Scientist: The target is a DUF2442 domain-containing protein from Mucilaginibacter: MESETPSFRFALEYAGESVNCEVVMKSACYDILFDDRWMASIEHTDDFTWIQASGVILPESIIDEIGLRVESEYK

The starting binder is a nanobody: QVQLQESGGGLVQAGGSLRLSCKASGIAFSSAMTTWYRQAPGKERELVALIFPNGFPGTVDSVKGRFTISRDNVQNTVYLEMNNLKPEDTAVYYCNARDPATKRDYWGQGTQVTVSS

Structure prediction before any mutation:
Amino acid sequence: MESETPSFRFALEYAGESVNCEVVMKSACYDILFDDRWMASIEHTDDFTWIQASGVILPESIIDEIGLRVESEYK
Amino acid sequence: QVQLQESGGGLVQAGGSLRLSCKASGIAFSSAMTTWYRQAPGKERELVALIFPNGFPGTVDSVKGRFTISRDNVQNTVYLEMNNLKPEDTAVYYCNARDPATKRDYWGQGTQVTVSS
């Protein structure tokens, strides 16, 4: 259990559902949870874009939305 | 009393197909997020596919185009159709349902899938 790992939560509209999105910062990626269920990991690229590293295939627009929120939260 | 029971596993040759079923009592799949996980010996359990209460499905990249998750609300059963099976798909497959009101997870006992070359 990584109780000291930075994380934040926000509401996200996905697939016609409002989900509680939690983003957990890891050493090389961000883990994404919808309603406390791990969905995916995303990574920030050198070109200021976000890509999905693993997990359930998410739409690019959702990955971008989460990535923008990460940038806002962790300037 | 929520209970989930997986079935449909077995031994199949590479390139073959299986359909797994997860039948529930005490929870309606039409109101729960349902997820299939798998765990191979010596490996961590991994997400394979999920279906939201409104019926929207998702899969991981490694099974895209080969596995399909679906639901039958009359039978209160979720299915995982697995096609073009590969030896790396060998694992115990687990069904999970999450109650949206309580956020509790319920697990089945698992069903073994073995894909021989």

Where do they meet?

Colleague: On target strand residues including Y14, E17, F34, R37 and M39, and loop residues A15, D35, D36 and G55 to I57. All three binder CDRs and some framework take part. Numbering is sequential along each chain. Every structure and binding effect here is computed, not measured.

Scientist: Each round is compared with the parent, the best design so far. What does M33->W + R98->Y do in the binder?

Colleague: It ranks better and becomes the parent. In CDR1, methionine met only target R37, whereas tryptophan also covers V19, F34 and D35. In CDR3, tyrosine gives up arginine's hydrogen bonds to the target backbone but removes a positive charge beside target R37. Broader burial and less repulsion could both contribute.

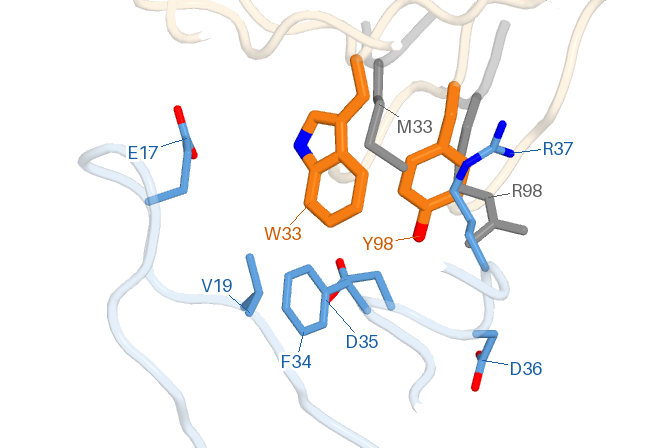
M33->W + R98->Y near target F34, D35 and R37, with old side chains gray, new ones orange and target residues blue. The close-ups each come from a single predicted structure, whose polar contacts are dashed; the text follows the consensus of the predictions, so the two can differ.

Scientist: And L50->M + D105->L?

Colleague: That ranks far worse, with no reliable placement of the binder. CDR2's L50 lay against target M39 and V56, and CDR3's D105 formed a salt bridge with target R37. Leucine cannot pair with that charge, though either mutation could be responsible.

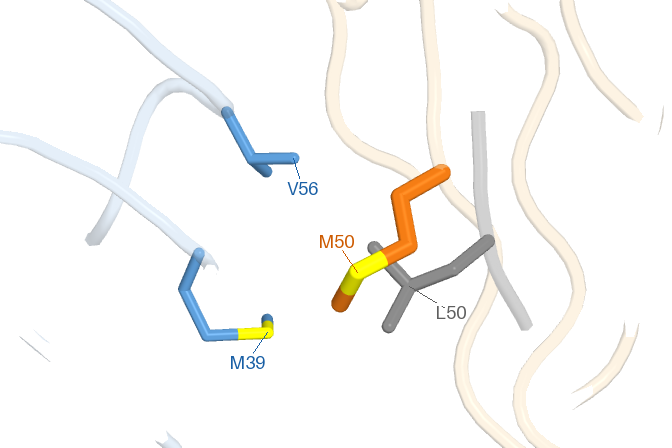
L50->M with target M39 and V56.

Scientist: What about T59->M + P100->K?

Colleague: The pair is predicted to improve binding and is kept. Proline only grazed target D35, while lysine forms a salt bridge with it and hydrogen-bonds to the target's S18 backbone. Binder K103 loses its own bridge to D35. Position 59 keeps its backbone-to-backbone hydrogen bond with target I57, so lysine looks the likelier contributor.

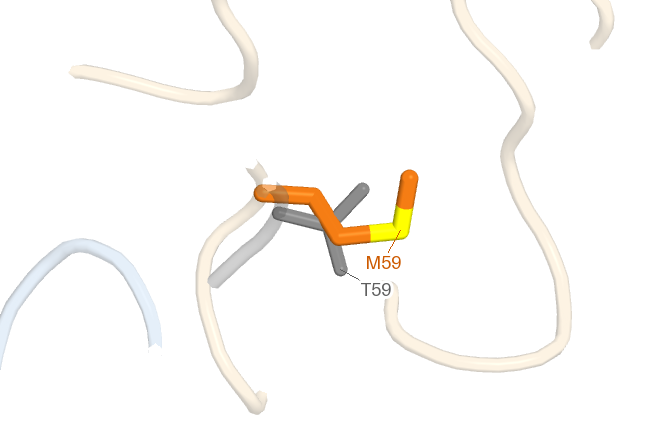
T59->M, with no target residue close enough to draw.

Scientist: Then M59->T + A101->S?

Colleague: The ranking holds about level, so the parent stays. The backbone bond to target I57 persists, and CDR3 position 101 has no steady target contact either way. Apparently the side chain at 59 matters little.

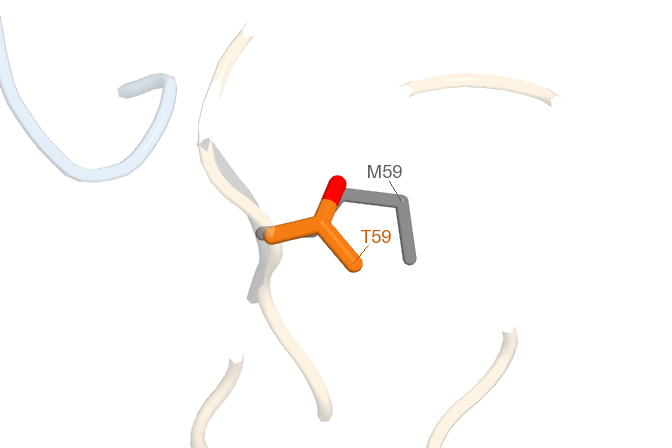
M59->T, with no target residue near enough to show.

Scientist: How does N54->L + F56->L fare in CDR2?

Colleague: It comes out behind in the prediction. Asparagine's hydrogen bond to the target's A15 backbone gives way to leucine contacts with G16 and E17. L56 touches target Y14 and A15, where phenylalanine touched A15. Contacts alone don't explain the drop, though leucine may sit poorly beside acidic E17.

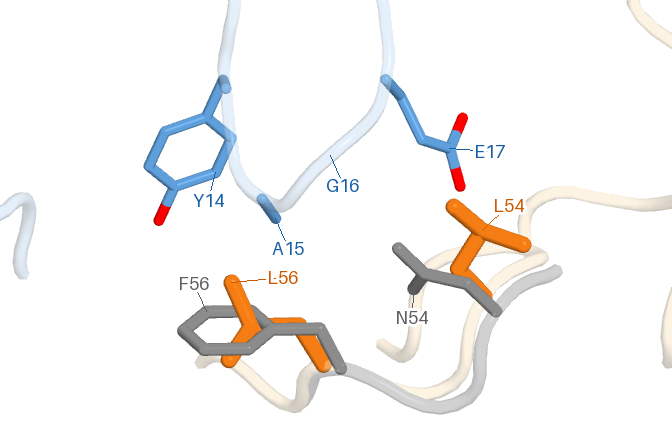
N54->L + F56->L with target Y14, A15, G16 and E17.

Scientist: F52->D + K100->T?

Colleague: It ranks far lower, and the complex becomes uncertain. Binder F52 rested against target Y14, A15 and E17, so aspartate would swap a ring for a negative charge near a glutamate. Threonine also forfeits the salt bridge to target D35.

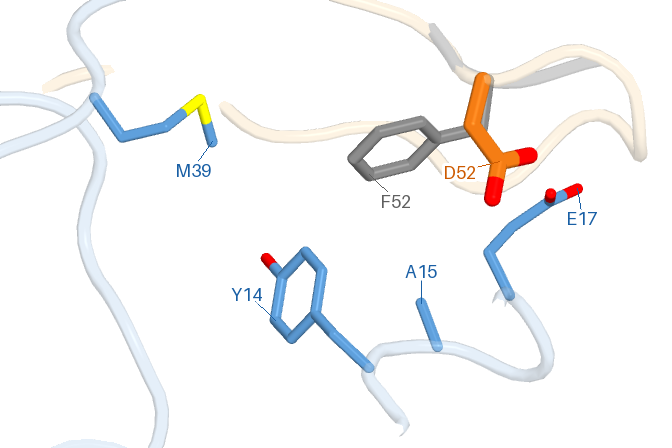
F52->D laid onto the parent's pose, with target Y14, A15, E17 and M39.

Scientist: What happens with N54->E + K100->L?

Colleague: It is predicted to bind far worse, again without a dependable binding position. Glutamate would put like charge by target E17, which N54 touched, and leucine cannot replace lysine's bridge to target D35. Either loss of charge complementarity could matter.

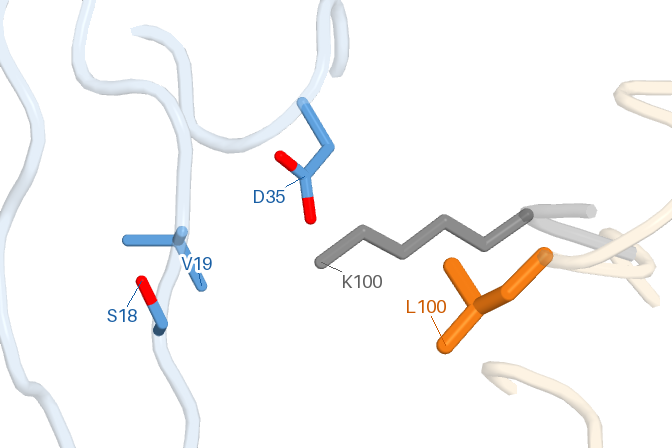
K100->L laid onto the parent's pose, with target S18, V19 and D35.

Scientist: And Y98->G + K103->I in CDR3?

Colleague: That ranks worse. Tyrosine lay against target R37, which glycine hardly reaches, while position 103 only brushes target D36 before and after. Losing the ring is the more evident cost, although a positive charge near the aspartates goes too.

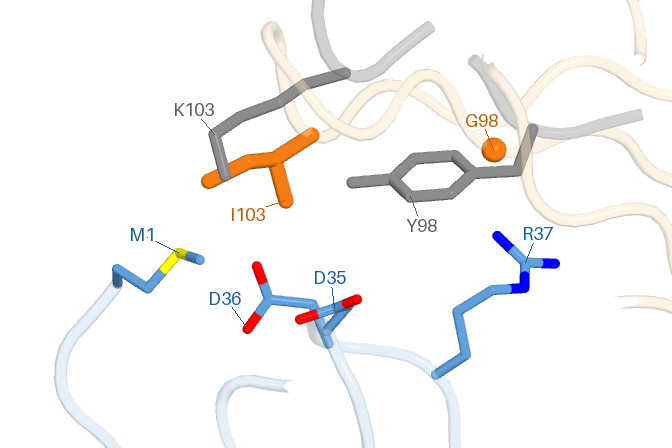
Y98->G + K103->I with target D35, D36 and R37.

Scientist: What of F52->H + G58->S?

Colleague: It ranks far better and is the new parent. Histidine keeps a ring against target Y14 and E17, and its polarity may suit that glutamate. Glycine scarcely met target V56, whereas serine rests against it and hydrogen-bonds to target Y14. Binder W33 also gains contact with Y14 and a hydrogen bond to D35. The two CDR2 mutations can't be credited separately.

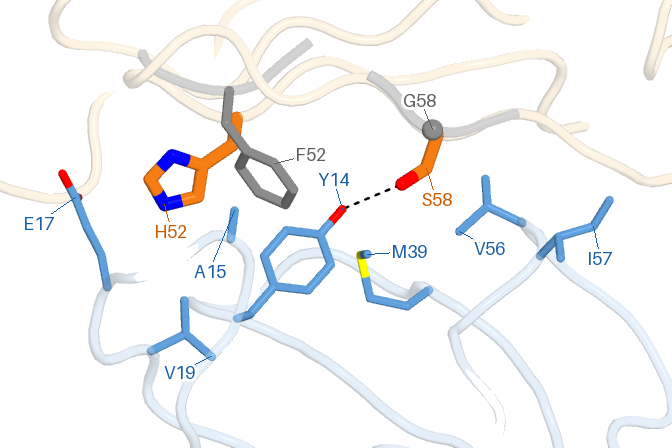
F52->H + G58->S with target Y14, E17 and V56.

Scientist: F56->Y + S58->T?

Colleague: Predicted binding is essentially unchanged, and the parent stands. Either ring at 56 covers target Y14 and A15. Threonine stays against target V56 and hydrogen-bonds to the I57 backbone instead of Y14, suggesting that a small hydroxyl side chain can use either partner.

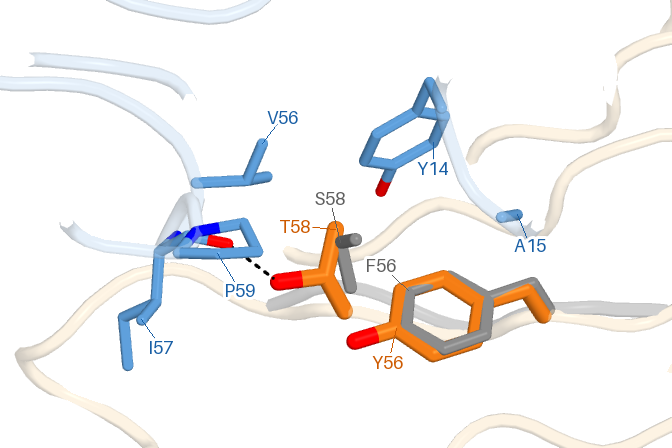
F56->Y + S58->T with target Y14, A15, V56 and I57.

Scientist: How about N54->S + M59->T + A101->S?

Colleague: This comes out ahead in the prediction, and all three carry forward. Serine 54 loses the hydrogen bond to target A15 and only skims A15 and E17. Binder H52 now reaches A15, and S58 switches its hydrogen bond from target Y14 to the I57 backbone. T59 keeps its backbone bond, and S101 stays clear of the target. Those two were neutral together on an earlier parent, which points tentatively to the smaller residue at 54 letting CDR2 settle.

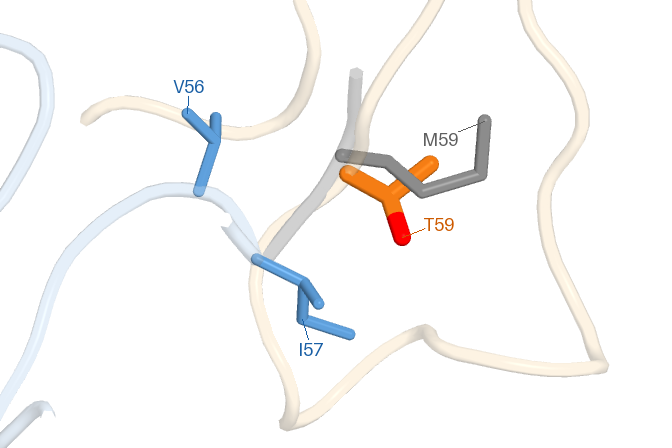
M59->T with target V56 and I57.

Scientist: And F29->L + A32->L in CDR1?

Colleague: It ranks about the same and isn't kept. Neither position steadily touches the target before or after, so the added leucines have no evident partner.

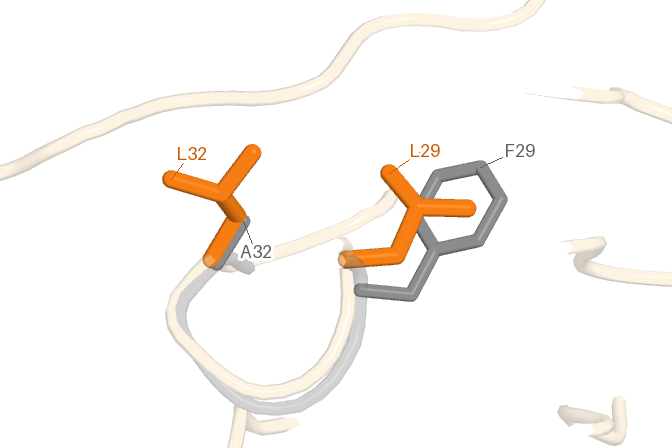
F29->L + A32->L, with no target residue within drawing range.

Scientist: L50->Y + H52->R?

Colleague: The pair is predicted to impair binding severely, leaving no trustworthy arrangement. Tyrosine may crowd target M39 and V56, where leucine fitted. Arginine might seem suited to target E17, but it removes the compact ring against Y14 and A15.

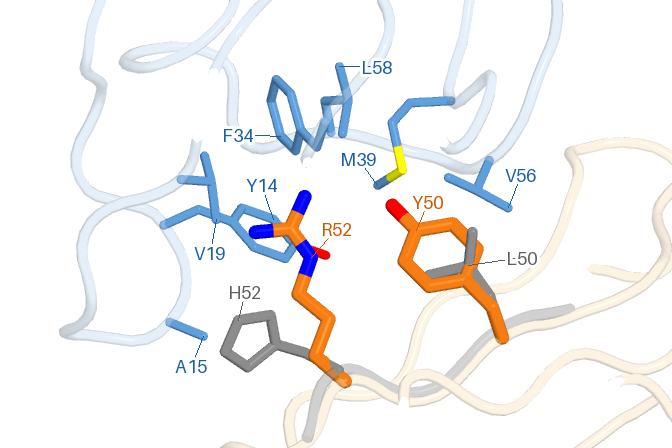
L50->Y + H52->R laid onto the parent's pose, with target Y14, A15, M39 and V56.

Scientist: What does W33->M + S58->G do?

Colleague: It ranks far lower, and the binder's position is unresolved. Tryptophan spanned target Y14, F34, D35, R37 and M39, a surface methionine is unlikely to cover. Glycine also removes the hydroxyl that can bond to the target's I57 backbone.

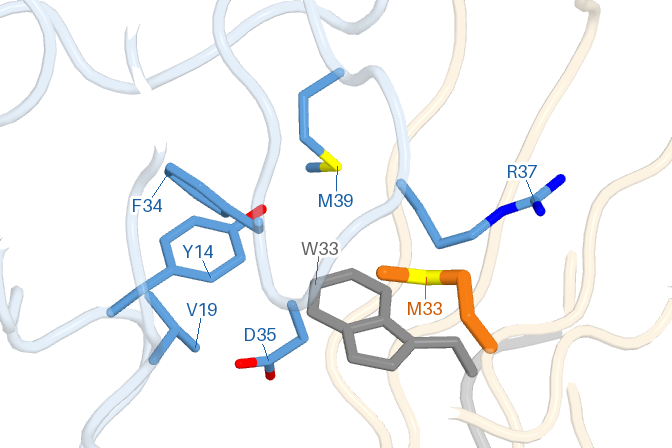
W33->M with target Y14, F34, D35, R37 and M39.

Scientist: And W33->M + K100->L?

Colleague: That too ranks far worse, with no convincing complex. Both side chains held target D35, tryptophan by a hydrogen bond and lysine by a salt bridge, and neither replacement can do the same.

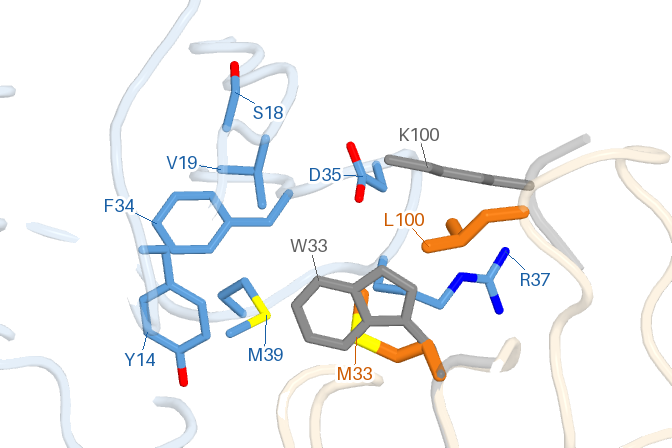
W33->M + K100->L laid onto the parent's pose, with target F34, D35 and R37.

Scientist: W33->F + S58->Y?

Colleague: It falls far behind in the prediction. Phenylalanine keeps target F34, D35 and R37 but loses Y14, M39 and the D35 hydrogen bond. Tyrosine 58 reaches Y14 and M39 instead, while binder H52 and V60 lose target A15 and G55. The bulky ring may displace its neighbours, so new contacts need not mean a better fit.

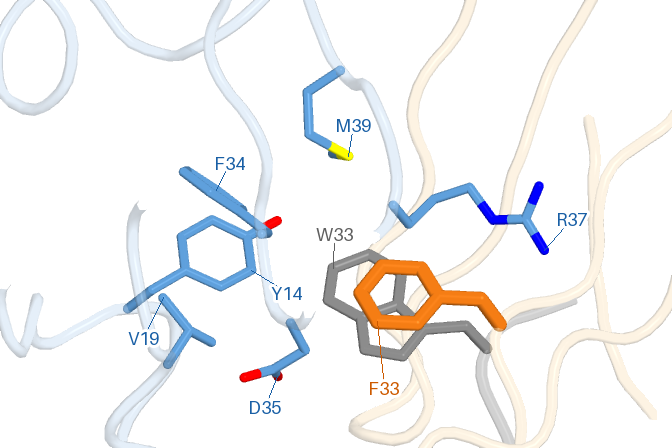
W33->F with target Y14, F34, D35, R37 and M39.

Scientist: Which design is best overall?

Colleague: The one carrying M33->W + F52->H + N54->S + G58->S + R98->Y + P100->K + A101->S. It ranks far better than the start, with a confidently predicted interface.

Its sequence is: QVQLQESGGGLVQAGGSLRLSCKASGIAFSSAWTTWYRQAPGKERELVALIHPSGFPSTVDSVKGRFTISRDNVQNTVYLEMNNLKPEDTAVYYCNAYDKSTKRDYWGQGTQVTVSS

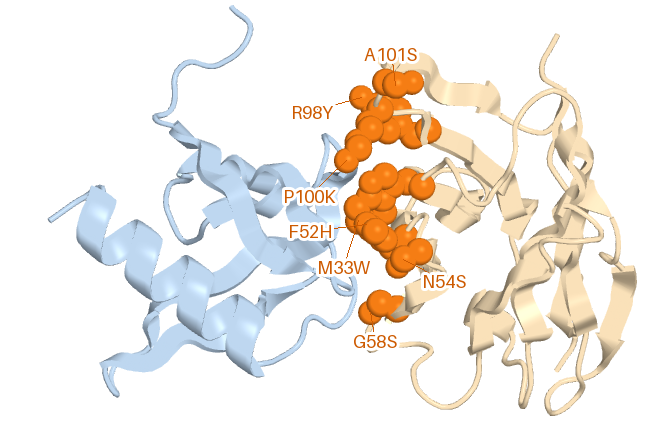
The final complex, with the target pale blue, the binder pale orange and side chains that differ from the start as orange spheres.

Scientist: So what does this target want from a binder?

Colleague: The predictions favor tryptophan at binder 33, spanning target Y14, F34 and M39 and hydrogen-bonding to D35. In CDR3, they favor tyrosine at 98 against target R37, and matched charges: binder K100, K103 and D105 opposite target D35, D36 and R37, respectively.

In CDR2, they favor leucine at 50 against target M39 and V56, histidine at 52 and an aromatic at 56 by target Y14 and A15, and small polar residues at 54 and 58. Position 59 contributes through its backbone, while framework L47, V60 and K64 line the target's G55 to I57 loop.

They argue against shrinking 33 or 98, placing acids near target E17, removing the salt bridges, or adding bulk at 50 or 58. Since mutations came in groups, each single-position preference remains an inference.